Nanobody design against a bacterial anti-sigma factor antagonist

An arginine on one of the target's helices is the landmark of this site, and the CDR2 loop of the starting nanobody gathers around it. The target is a bacterial anti-sigma factor antagonist. All structures here are computed, as is every verdict on whether a mutation helps, harms or preserves binding; nothing was measured.

Target sequence: MEVTTENENGTLIARAGGRIDGTNAAEFENAMQTAIGGTEGAVVLDCEELSYISSAGLRAILRIAKDLNRRAVKFVLCSLSDPIREVFQISGFDKIINIHANRSGAVSAVAS

Starting nanobody: EVQLVESGGGLVQAGGSLRLSCVASGITISGYLMAWYRQPPGNERDWVATIVDVFTMYADSVKGRFTVSRDNAKNTLYLQMNSLEPEDTATYYCWDMKHNIWGQGTLVTVSS

The two are predicted to dock like this:
Amino acid sequence: MEVTTENENGTLIARAGGRIDGTNAAEFENAMQTAIGGTEGAVVLDCEELSYISSAGLRAILRIAKDLNRRAVKFVLCSLSDPIREVFQISGFDKIINIHANRSGAVSAVAS
Amino acid sequence: EVQLVESGGGLVQAGGSLRLSCVASGITISGYLMAWYRQPPGNERDWVATIVDVFTMYADSVKGRFTVSRDNAKNTLYLQMNSLEPEDTATYYCWDMKHNIWGQGTLVTVSS
């Protein structure tokens, strides 16, 4: 599991790769919080390289979303593979967190 | 063998309340992501509520009226439904993310 970051015109792009499960969900959450820091701009979590997510991983994403909402920071996901998108759909997460097909759509959505 | 059994459905007048139960066997439900869905007559299953650890999420149509909870000692997931409306008429299902299993459902009918 790896988290990398870049800044696109004031928007933080975090890319999550590999697997997020009970063994590394806390590490993932900590890496995200470190990258987010005190950002005032939006946050996009790019899931193009994400191959698996467990209940623990979904819990970590929910904590991040609630924290960013509390700070009035926009948070969206993008580029879910079909298996991961199905998990988000079945669990109801797609009704709570905005998910876009690709990075460009996600960045456009939070810029407005 | 992992099994989910819903109960508590029935006929209730609009404005009434019901509490649905989903008893799990073969797993311990604490810590796992679980959800309630409903299928209105002649329609597809709609997401109702999700619980993961202490976090809960609700569809907009039921927030403020429905409460999902669990009792670890009884290995049971609950859905408390208040201020019921005819539009809540559906077969209600519980779902376990880890094993991707559904119960057989319990019918709720809300009369006007």

Numbering runs sequentially along each chain and follows no antibody scheme. The landmark is target Arg59, which shares a helix with Ser55, Leu58, Leu62, Arg63 and Lys66. Alongside lies a largely hydrophobic stretch of the target that includes Ile90, Ser91, Phe93 and Ile96. Every mutation is in the binder, and each mutant is built on and compared with the template, meaning the best design so far.

Mutant 1. Tyr32 to Met is paired with Thr50 to Trp. Tyr32, in CDR1, grazes target Ser55, while Thr50, in CDR2, hydrogen-bonds to the backbone of target Ser91. On the matter of this pair, predicted binding suffers badly. No reliable pose emerges. An indole may be too bulky for the threonine's place, though the two mutations cannot be separated.

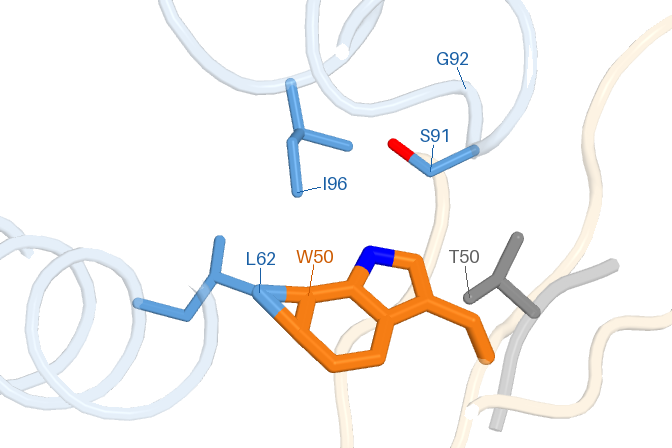
Thr50 to Trp near target Leu62, Ser91, Gly92 and Ile96, with the old side chain gray, the new one orange and target residues blue. The close-ups each come from a single predicted structure, whose polar contacts are dashed; the discussion ignores those that don't recur across predictions.

Mutant 2. Thr50 to Ile and Asp53 to Tyr alter the partner of target Ser91 and a CDR2 residue resting against target Arg59. Benchmarked against the template, the mutant ranks far lower for predicted binding. Its placement is uncertain. Losing either the threonine hydroxyl or the negative charge beside the arginine could be responsible.

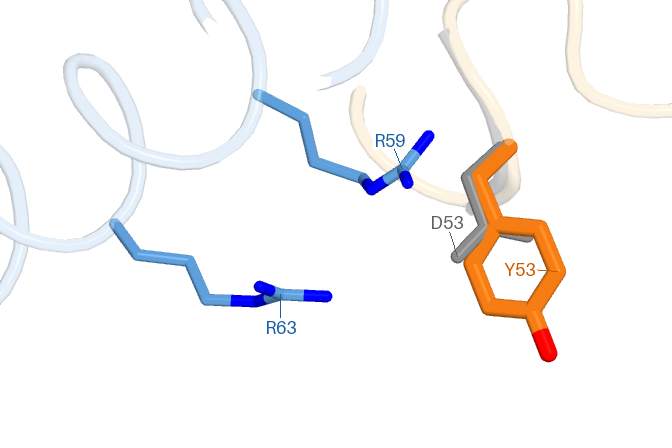
Asp53 to Tyr near target Arg59 and Arg63, with the mutant laid onto the template's pose.

Mutant 3. Val52 to Trp comes with Trp95 to Tyr. Val52 leans on target Arg59, and Trp95, in CDR3, covers target Ile90 and Ser91. The bottom line is much poorer predicted binding. The complex has no dependable model. Crowding against the helix and reduced cover for the isoleucine are both plausible causes.

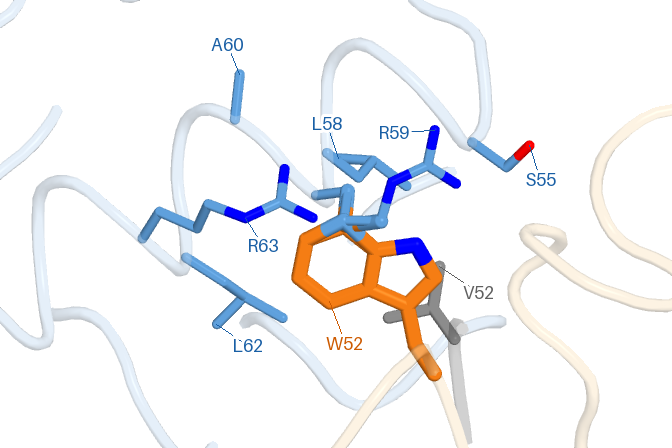
Val52 to Trp among target Ser55, Leu58, Arg59, Leu62 and Arg63.

Mutant 4. Gly31 to Thr and Tyr32 to Trp change CDR1 residues that only brush the target, both at Ser55 and the glycine also at Arg59. Swapping them in is expected to leave an about equally good binder. Neither new residue keeps a consistent contact, which probably explains the tolerance, though binder Asp53 gains a salt bridge with target Arg59. The template stays.

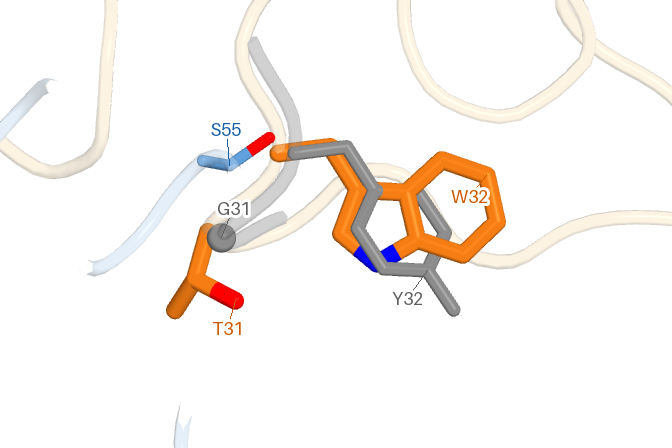
Gly31 to Thr and Tyr32 to Trp near target Ser55.

Mutant 5. Trp95 to Ser and Met97 to Phe both lie in CDR3. The tryptophan sits on target Ile90 and Ser91, the methionine on target Ser54, Ser55 and Leu58. With these in place, modelled binding is far weaker than the template's. No convincing pose is found. Serine gives up a broad nonpolar surface, and a rigid ring may not fit where flexible methionine does.

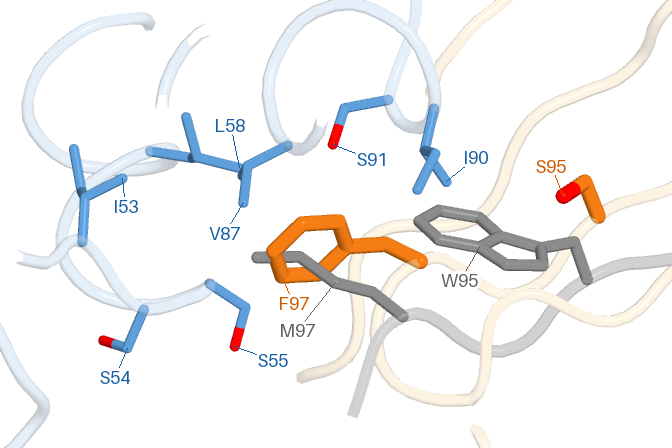
Trp95 to Ser and Met97 to Phe facing target Ser54, Ser55, Leu58, Val87, Ile90 and Ser91.

Mutant 6. Thr50 to Arg is combined with Phe55 to Leu. Thr50 bonds to the target's Ser91 backbone, and binder Phe55 lies across target Arg59, Leu62, Arg63 and Lys66. As for this combination, predicted binding falls steeply. The binding mode is unresolved. A long cation probably suits the cleft at position 50 poorly, and leucine may cover less of the helix.

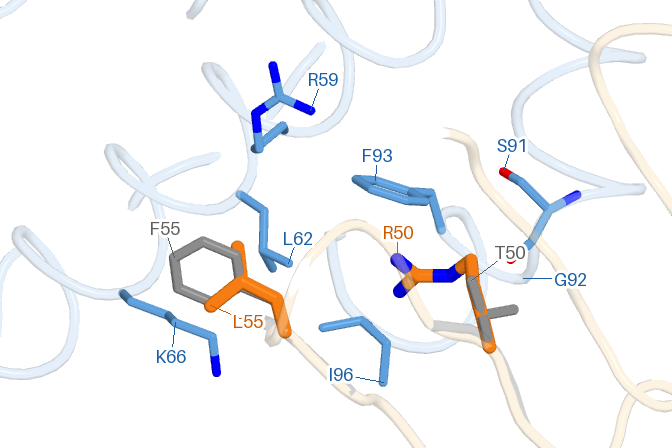
Thr50 to Arg and Phe55 to Leu near target Arg59, Leu62, Lys66, Ser91 and Phe93, with the mutant laid onto the template's pose.

Mutant 7. Tyr32 to His and Lys98 to Glu replace a residue skimming target Ser55 and a CDR3 residue with no lasting contact. Set against the template, the mutant ranks far higher for predicted binding. His32 remains marginal, but Glu98 nestles against target Ser55 and hydrogen-bonds to both its side chain and its backbone. A carboxylate suits the start of a helix, where backbone NH groups lack partners, so Glu98 is the likelier cause, although it is not tested alone. Elsewhere, binder Asp53 forms a salt bridge with target Arg59 and binder Leu33 reaches target Phe93, while CDR2 sheds some packing on the helix. Both mutations enter the template.

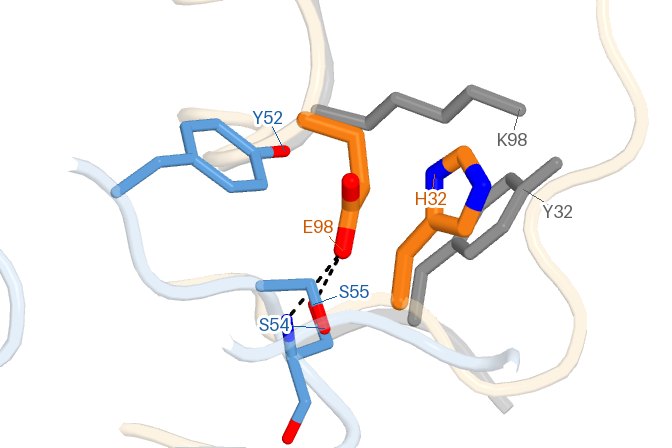
Lys98 to Glu and Tyr32 to His near target Tyr52, Ser54 and Ser55.

Mutant 8. Leu33 to Asp stands alone. This CDR1 leucine contacts target Leu58, Ser91 and Phe93, and its backbone hydrogen-bonds to target Ser55. The upshot is much poorer computed binding. No trustworthy pose remains, probably because burying a charge against nonpolar side chains is costly.

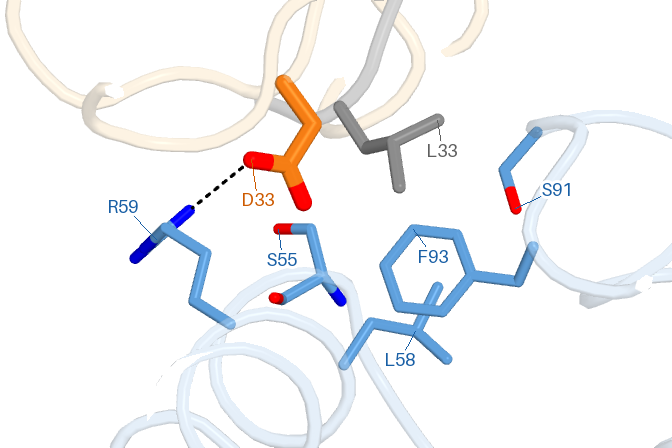
Leu33 to Asp among target Ser55, Leu58, Arg59, Ser91 and Phe93.

Mutant 9. Val52 to Leu accompanies Phe55 to Arg. The valine now only grazes target Ser55, Arg59 and Leu62, while the phenylalanine rests on target Arg59, Leu62 and Arg63. Introducing the pair is predicted to make a much weaker binder. Leu52 packs against target Ser55, Leu58, Arg59 and Phe93, but binder Leu33 loses target Leu58, and Arg55 retains only target Leu62. The new arginine may be repelled by the basic helix, and Leu52 may displace its neighbour.

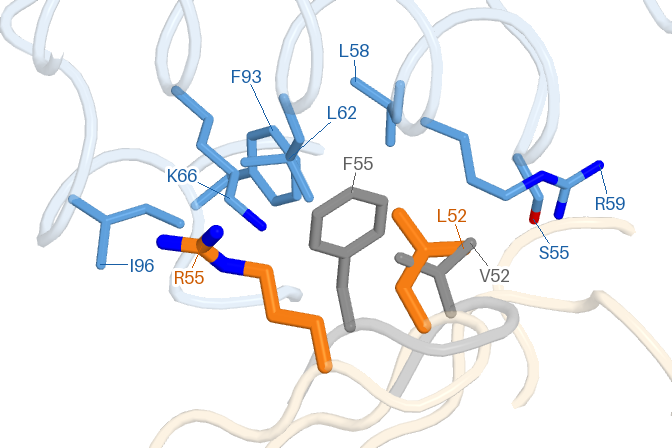
Val52 to Leu and Phe55 to Arg near target Ser55, Leu58, Arg59, Leu62, Lys66 and Phe93.

Mutant 10. Thr50 to Tyr is the sole mutation, at a residue that both touches target Ser91 and bonds to its backbone. With tyrosine there, expected binding is far weaker than the template's. The nanobody cannot be placed with confidence. This isolates position 50 and suggests, in line with the Trp, Ile and Arg mutants, that there is little room beyond a threonine.

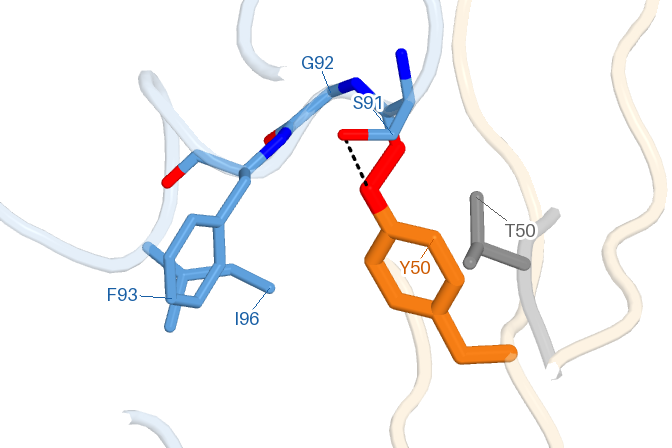
Thr50 to Tyr beside target Ser91, Gly92, Phe93 and Ile96.

Mutant 11. Met97 to Ser is joined by Glu98 to Arg. Met97 contacts target Ser54, Ser55, Leu58 and Val87, and Glu98 hydrogen-bonds to target Ser55. On the matter of these CDR3 mutations, predicted binding drops sharply. The model settles on no credible arrangement. The pair removes both nonpolar filling and a hydrogen-bond acceptor, and either loss might suffice.

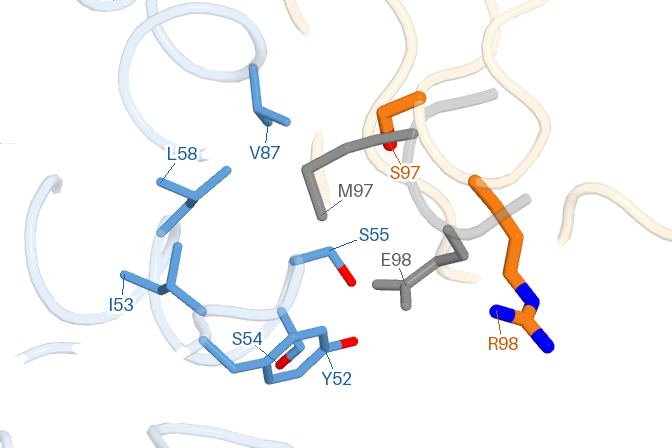
Met97 to Ser and Glu98 to Arg near target Tyr52, Ser54, Ser55, Leu58 and Val87.

Mutant 12. Leu33 to Tyr goes with Met57 to Gly. Leu33 meets target Ser55, Leu58, Ser91 and Phe93, and Met57, in CDR2, lies on target Phe93 and Ile96. Compared with the template, the mutant ranks lower for predicted binding. Tyr33 keeps the leucine's contacts and adds a hydrogen bond to the target's Phe93 backbone. Gly57, however, hardly reaches target Ile96, and the salt bridge from binder Asp53 disappears. The lost packing and ion pair may outweigh the new bond.

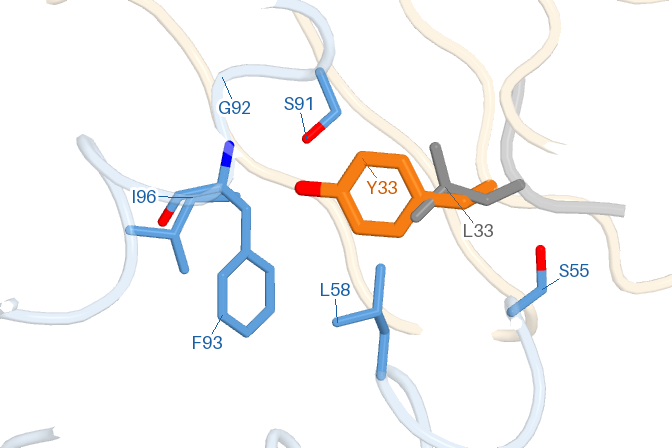
Leu33 to Tyr among target Ser55, Leu58, Ser91, Phe93 and Ile96.

Mutant 13. Leu33 to Gln and Phe55 to Tyr affect the leucine lodged by target Leu58 and Phe93 and the ring over target Arg59, Leu62 and Arg63. The bottom line is far poorer predicted binding. No pose is dependable. A polar amide in the nonpolar pocket is the likelier culprit, given the result with Asp33.

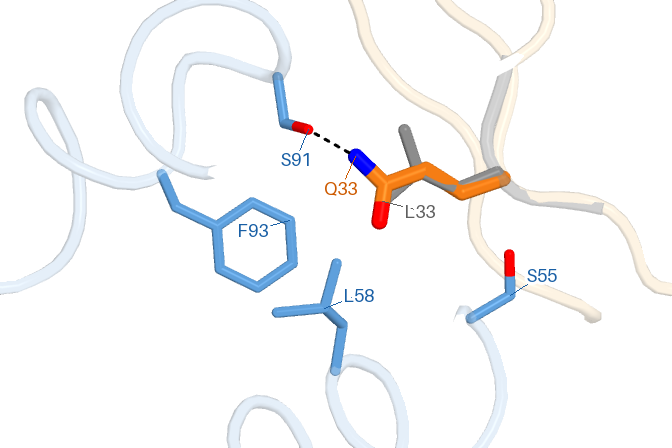
Leu33 to Gln near target Ser55, Leu58, Ser91 and Phe93.

Mutant 14. Gly31 to Phe is paired with Leu33 to Ile. The glycine brushes target Ser55 and Arg59, and the leucine reaches target Leu58, Ser91 and Phe93. Swapping these in is expected to leave a weaker binder. The Phe31 backbone bonds to target Arg59, but Ile33 no longer reaches target Ser91 or Phe93. Binder Val52 gains packing, while binder Asp53 loses its salt bridge and binder Phe55 leaves both target arginines. Isoleucine's earlier branching may fit the pocket less well, though Phe31 could also contribute.

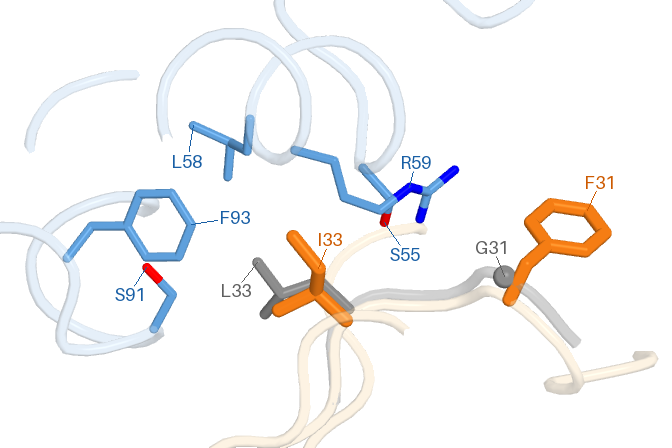
Gly31 to Phe and Leu33 to Ile near target Ser55, Leu58, Arg59, Ser91 and Phe93.

Mutant 15. Leu33 to Phe, by itself, puts a ring where the leucine meets target Leu58, Ser91 and Phe93. With it in place, computed binding is far weaker than the template's. Phe33 keeps those contacts and the backbone bond to target Ser55, and other binder residues even gain some. The contacts do not explain the loss.

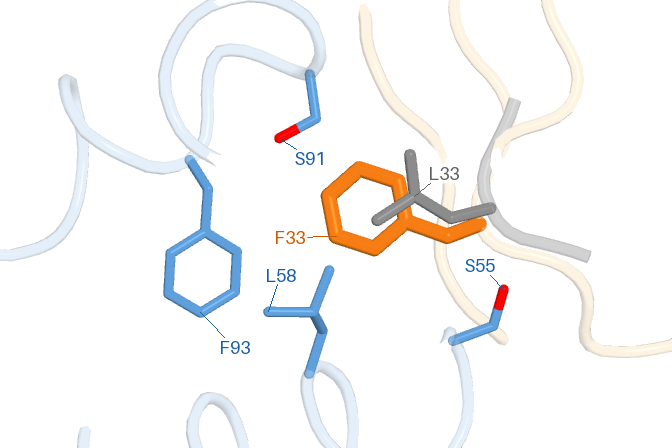
Leu33 to Phe among target Ser55, Leu58, Ser91 and Phe93.

Mutant 16. Phe55 to Tyr is combined with Met57 to Leu. Phe55 rests on target Arg59, Leu62 and Arg63, and Met57 on target Phe93 and Ile96. As for this pair, predicted binding improves. Tyr55 hydrogen-bonds to target Arg63 and packs against Arg59, Leu62 and Lys66, while Leu57 adds target Leu62 to the methionine's contacts. A hydroxyl plausibly suits the polar rim and leucine the nonpolar patch, but their shares are unknown. The result also points to Gln33 as the trouble in mutant 13. Both mutations are carried forward.

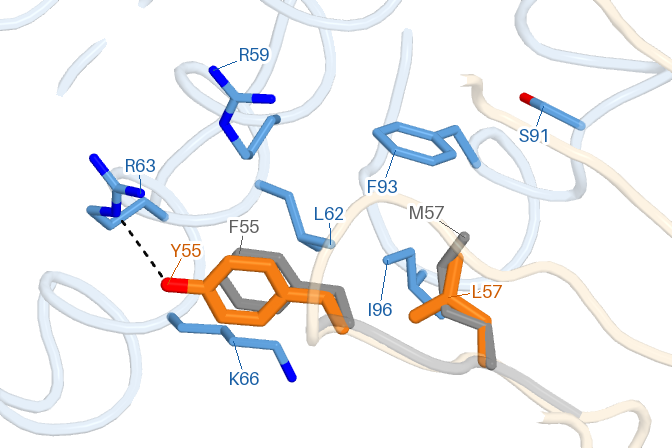
Phe55 to Tyr and Met57 to Leu facing target Arg59, Leu62, Arg63, Lys66, Phe93 and Ile96.

Mutant 17. His99 to Tyr changes a CDR3 residue with no regular target contact. Benchmarked against the template, the mutant ranks about equally for predicted binding. Tyr99 also stays clear of the target, presumably the reason it matters so little. The template keeps His99.

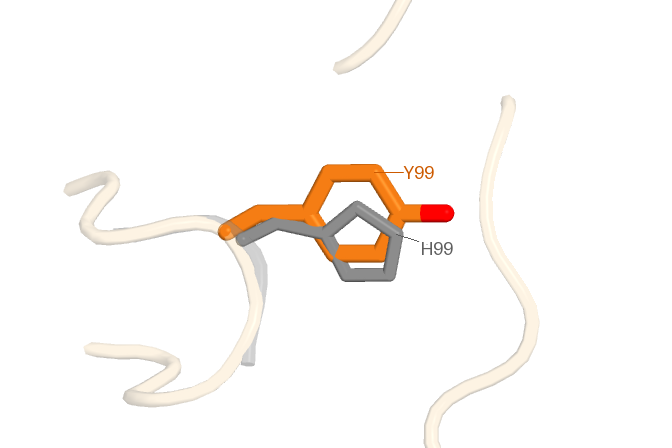
His99 to Tyr, with no target residue close enough to be drawn.

Mutant 18. Val54 to Glu changes a CDR2 residue that has no persistent contact with the target. The upshot is improved predicted binding. Glu54 forms a salt bridge with target Arg63, and binder Tyr55 now packs against that arginine too. The longer, acidic side chain appears to reach a charge that valine cannot use. As the only mutation, it takes the credit and joins the template.

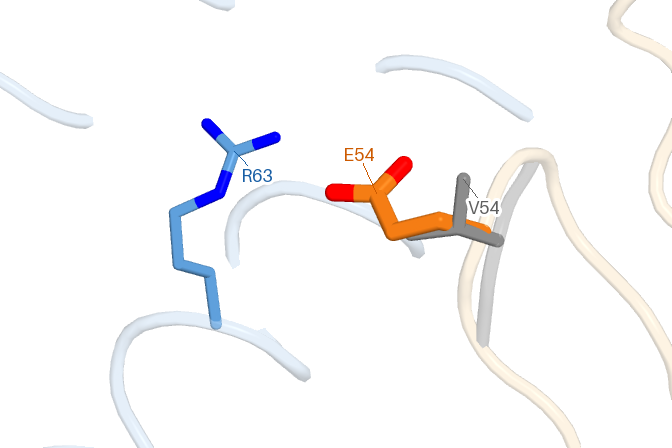
Val54 to Glu beside target Arg63.

Mutant 19. Thr50 to His comes with Leu57 to Asp. Thr50 bonds to the target's Ser91 backbone, and Leu57 covers target Leu62, Phe93 and Ile96. Introducing the pair is predicted to make a much weaker binder. His50 preserves the bond and touches target Phe93. Asp57 gains a salt bridge with target Lys66 but keeps only Ile96 of its former partners, and binder Tyr55 loses target Leu62. The ion pair probably cannot repay the lost hydrophobic packing, and histidine may also crowd position 50.

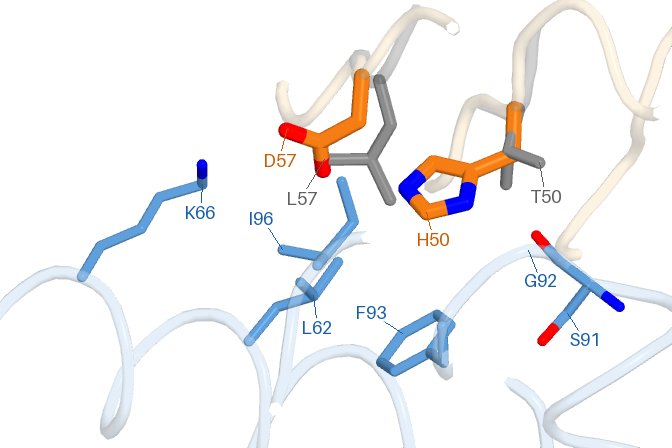
Thr50 to His and Leu57 to Asp near target Leu62, Lys66, Ser91, Phe93 and Ile96.

The best design overall is mutant 18, which carries Tyr32 to His, Val54 to Glu, Phe55 to Tyr, Met57 to Leu and Lys98 to Glu. Its interface is modelled with confidence, and its predicted binding is far better than the starting nanobody's.

Final nanobody: EVQLVESGGGLVQAGGSLRLSCVASGITISGHLMAWYRQPPGNERDWVATIVDEYTLYADSVKGRFTVSRDNAKNTLYLQMNSLEPEDTATYYCWDMEHNIWGQGTLVTVSS

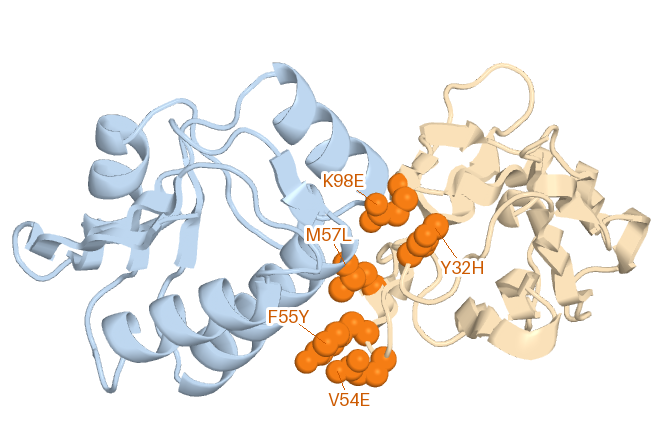
The whole final complex, with the target pale blue, the binder pale orange and the side chains that differ from the start as orange spheres.

The predictions favor a snug nonpolar centre with acidic residues at its edges. In the centre, binder Leu33 fits against target Leu58 and Phe93 and outranks every replacement tried, while Leu57 covers target Leu62, Phe93 and Ile96. Small, polar Thr50 bonds to the target's Ser91 backbone. Binder Trp95 and Met97 cover target Ile90 and Leu58 respectively and seem worth keeping, though they are only mutated in pairs. Framework Tyr37, Trp47 and Trp102 support the target's Ile90 to Lys95 stretch but are untested.

At the edges, the models favor Glu98 at target Ser55, Asp53 at target Arg59 and Glu54 at target Arg63, with binder Tyr55 lying across the basic helix. Binder positions 31, 32 and 99 look more forgiving. The predictions argue against enlarging binder positions 50 or 52, putting Asp, Gln or Phe at 33, giving up the hydrophobic side chain at 57, and placing arginine at 55 or 98, although much of that evidence comes from paired mutations. Acidic side chains appear useful where they add a partner at the rim without giving up nonpolar packing.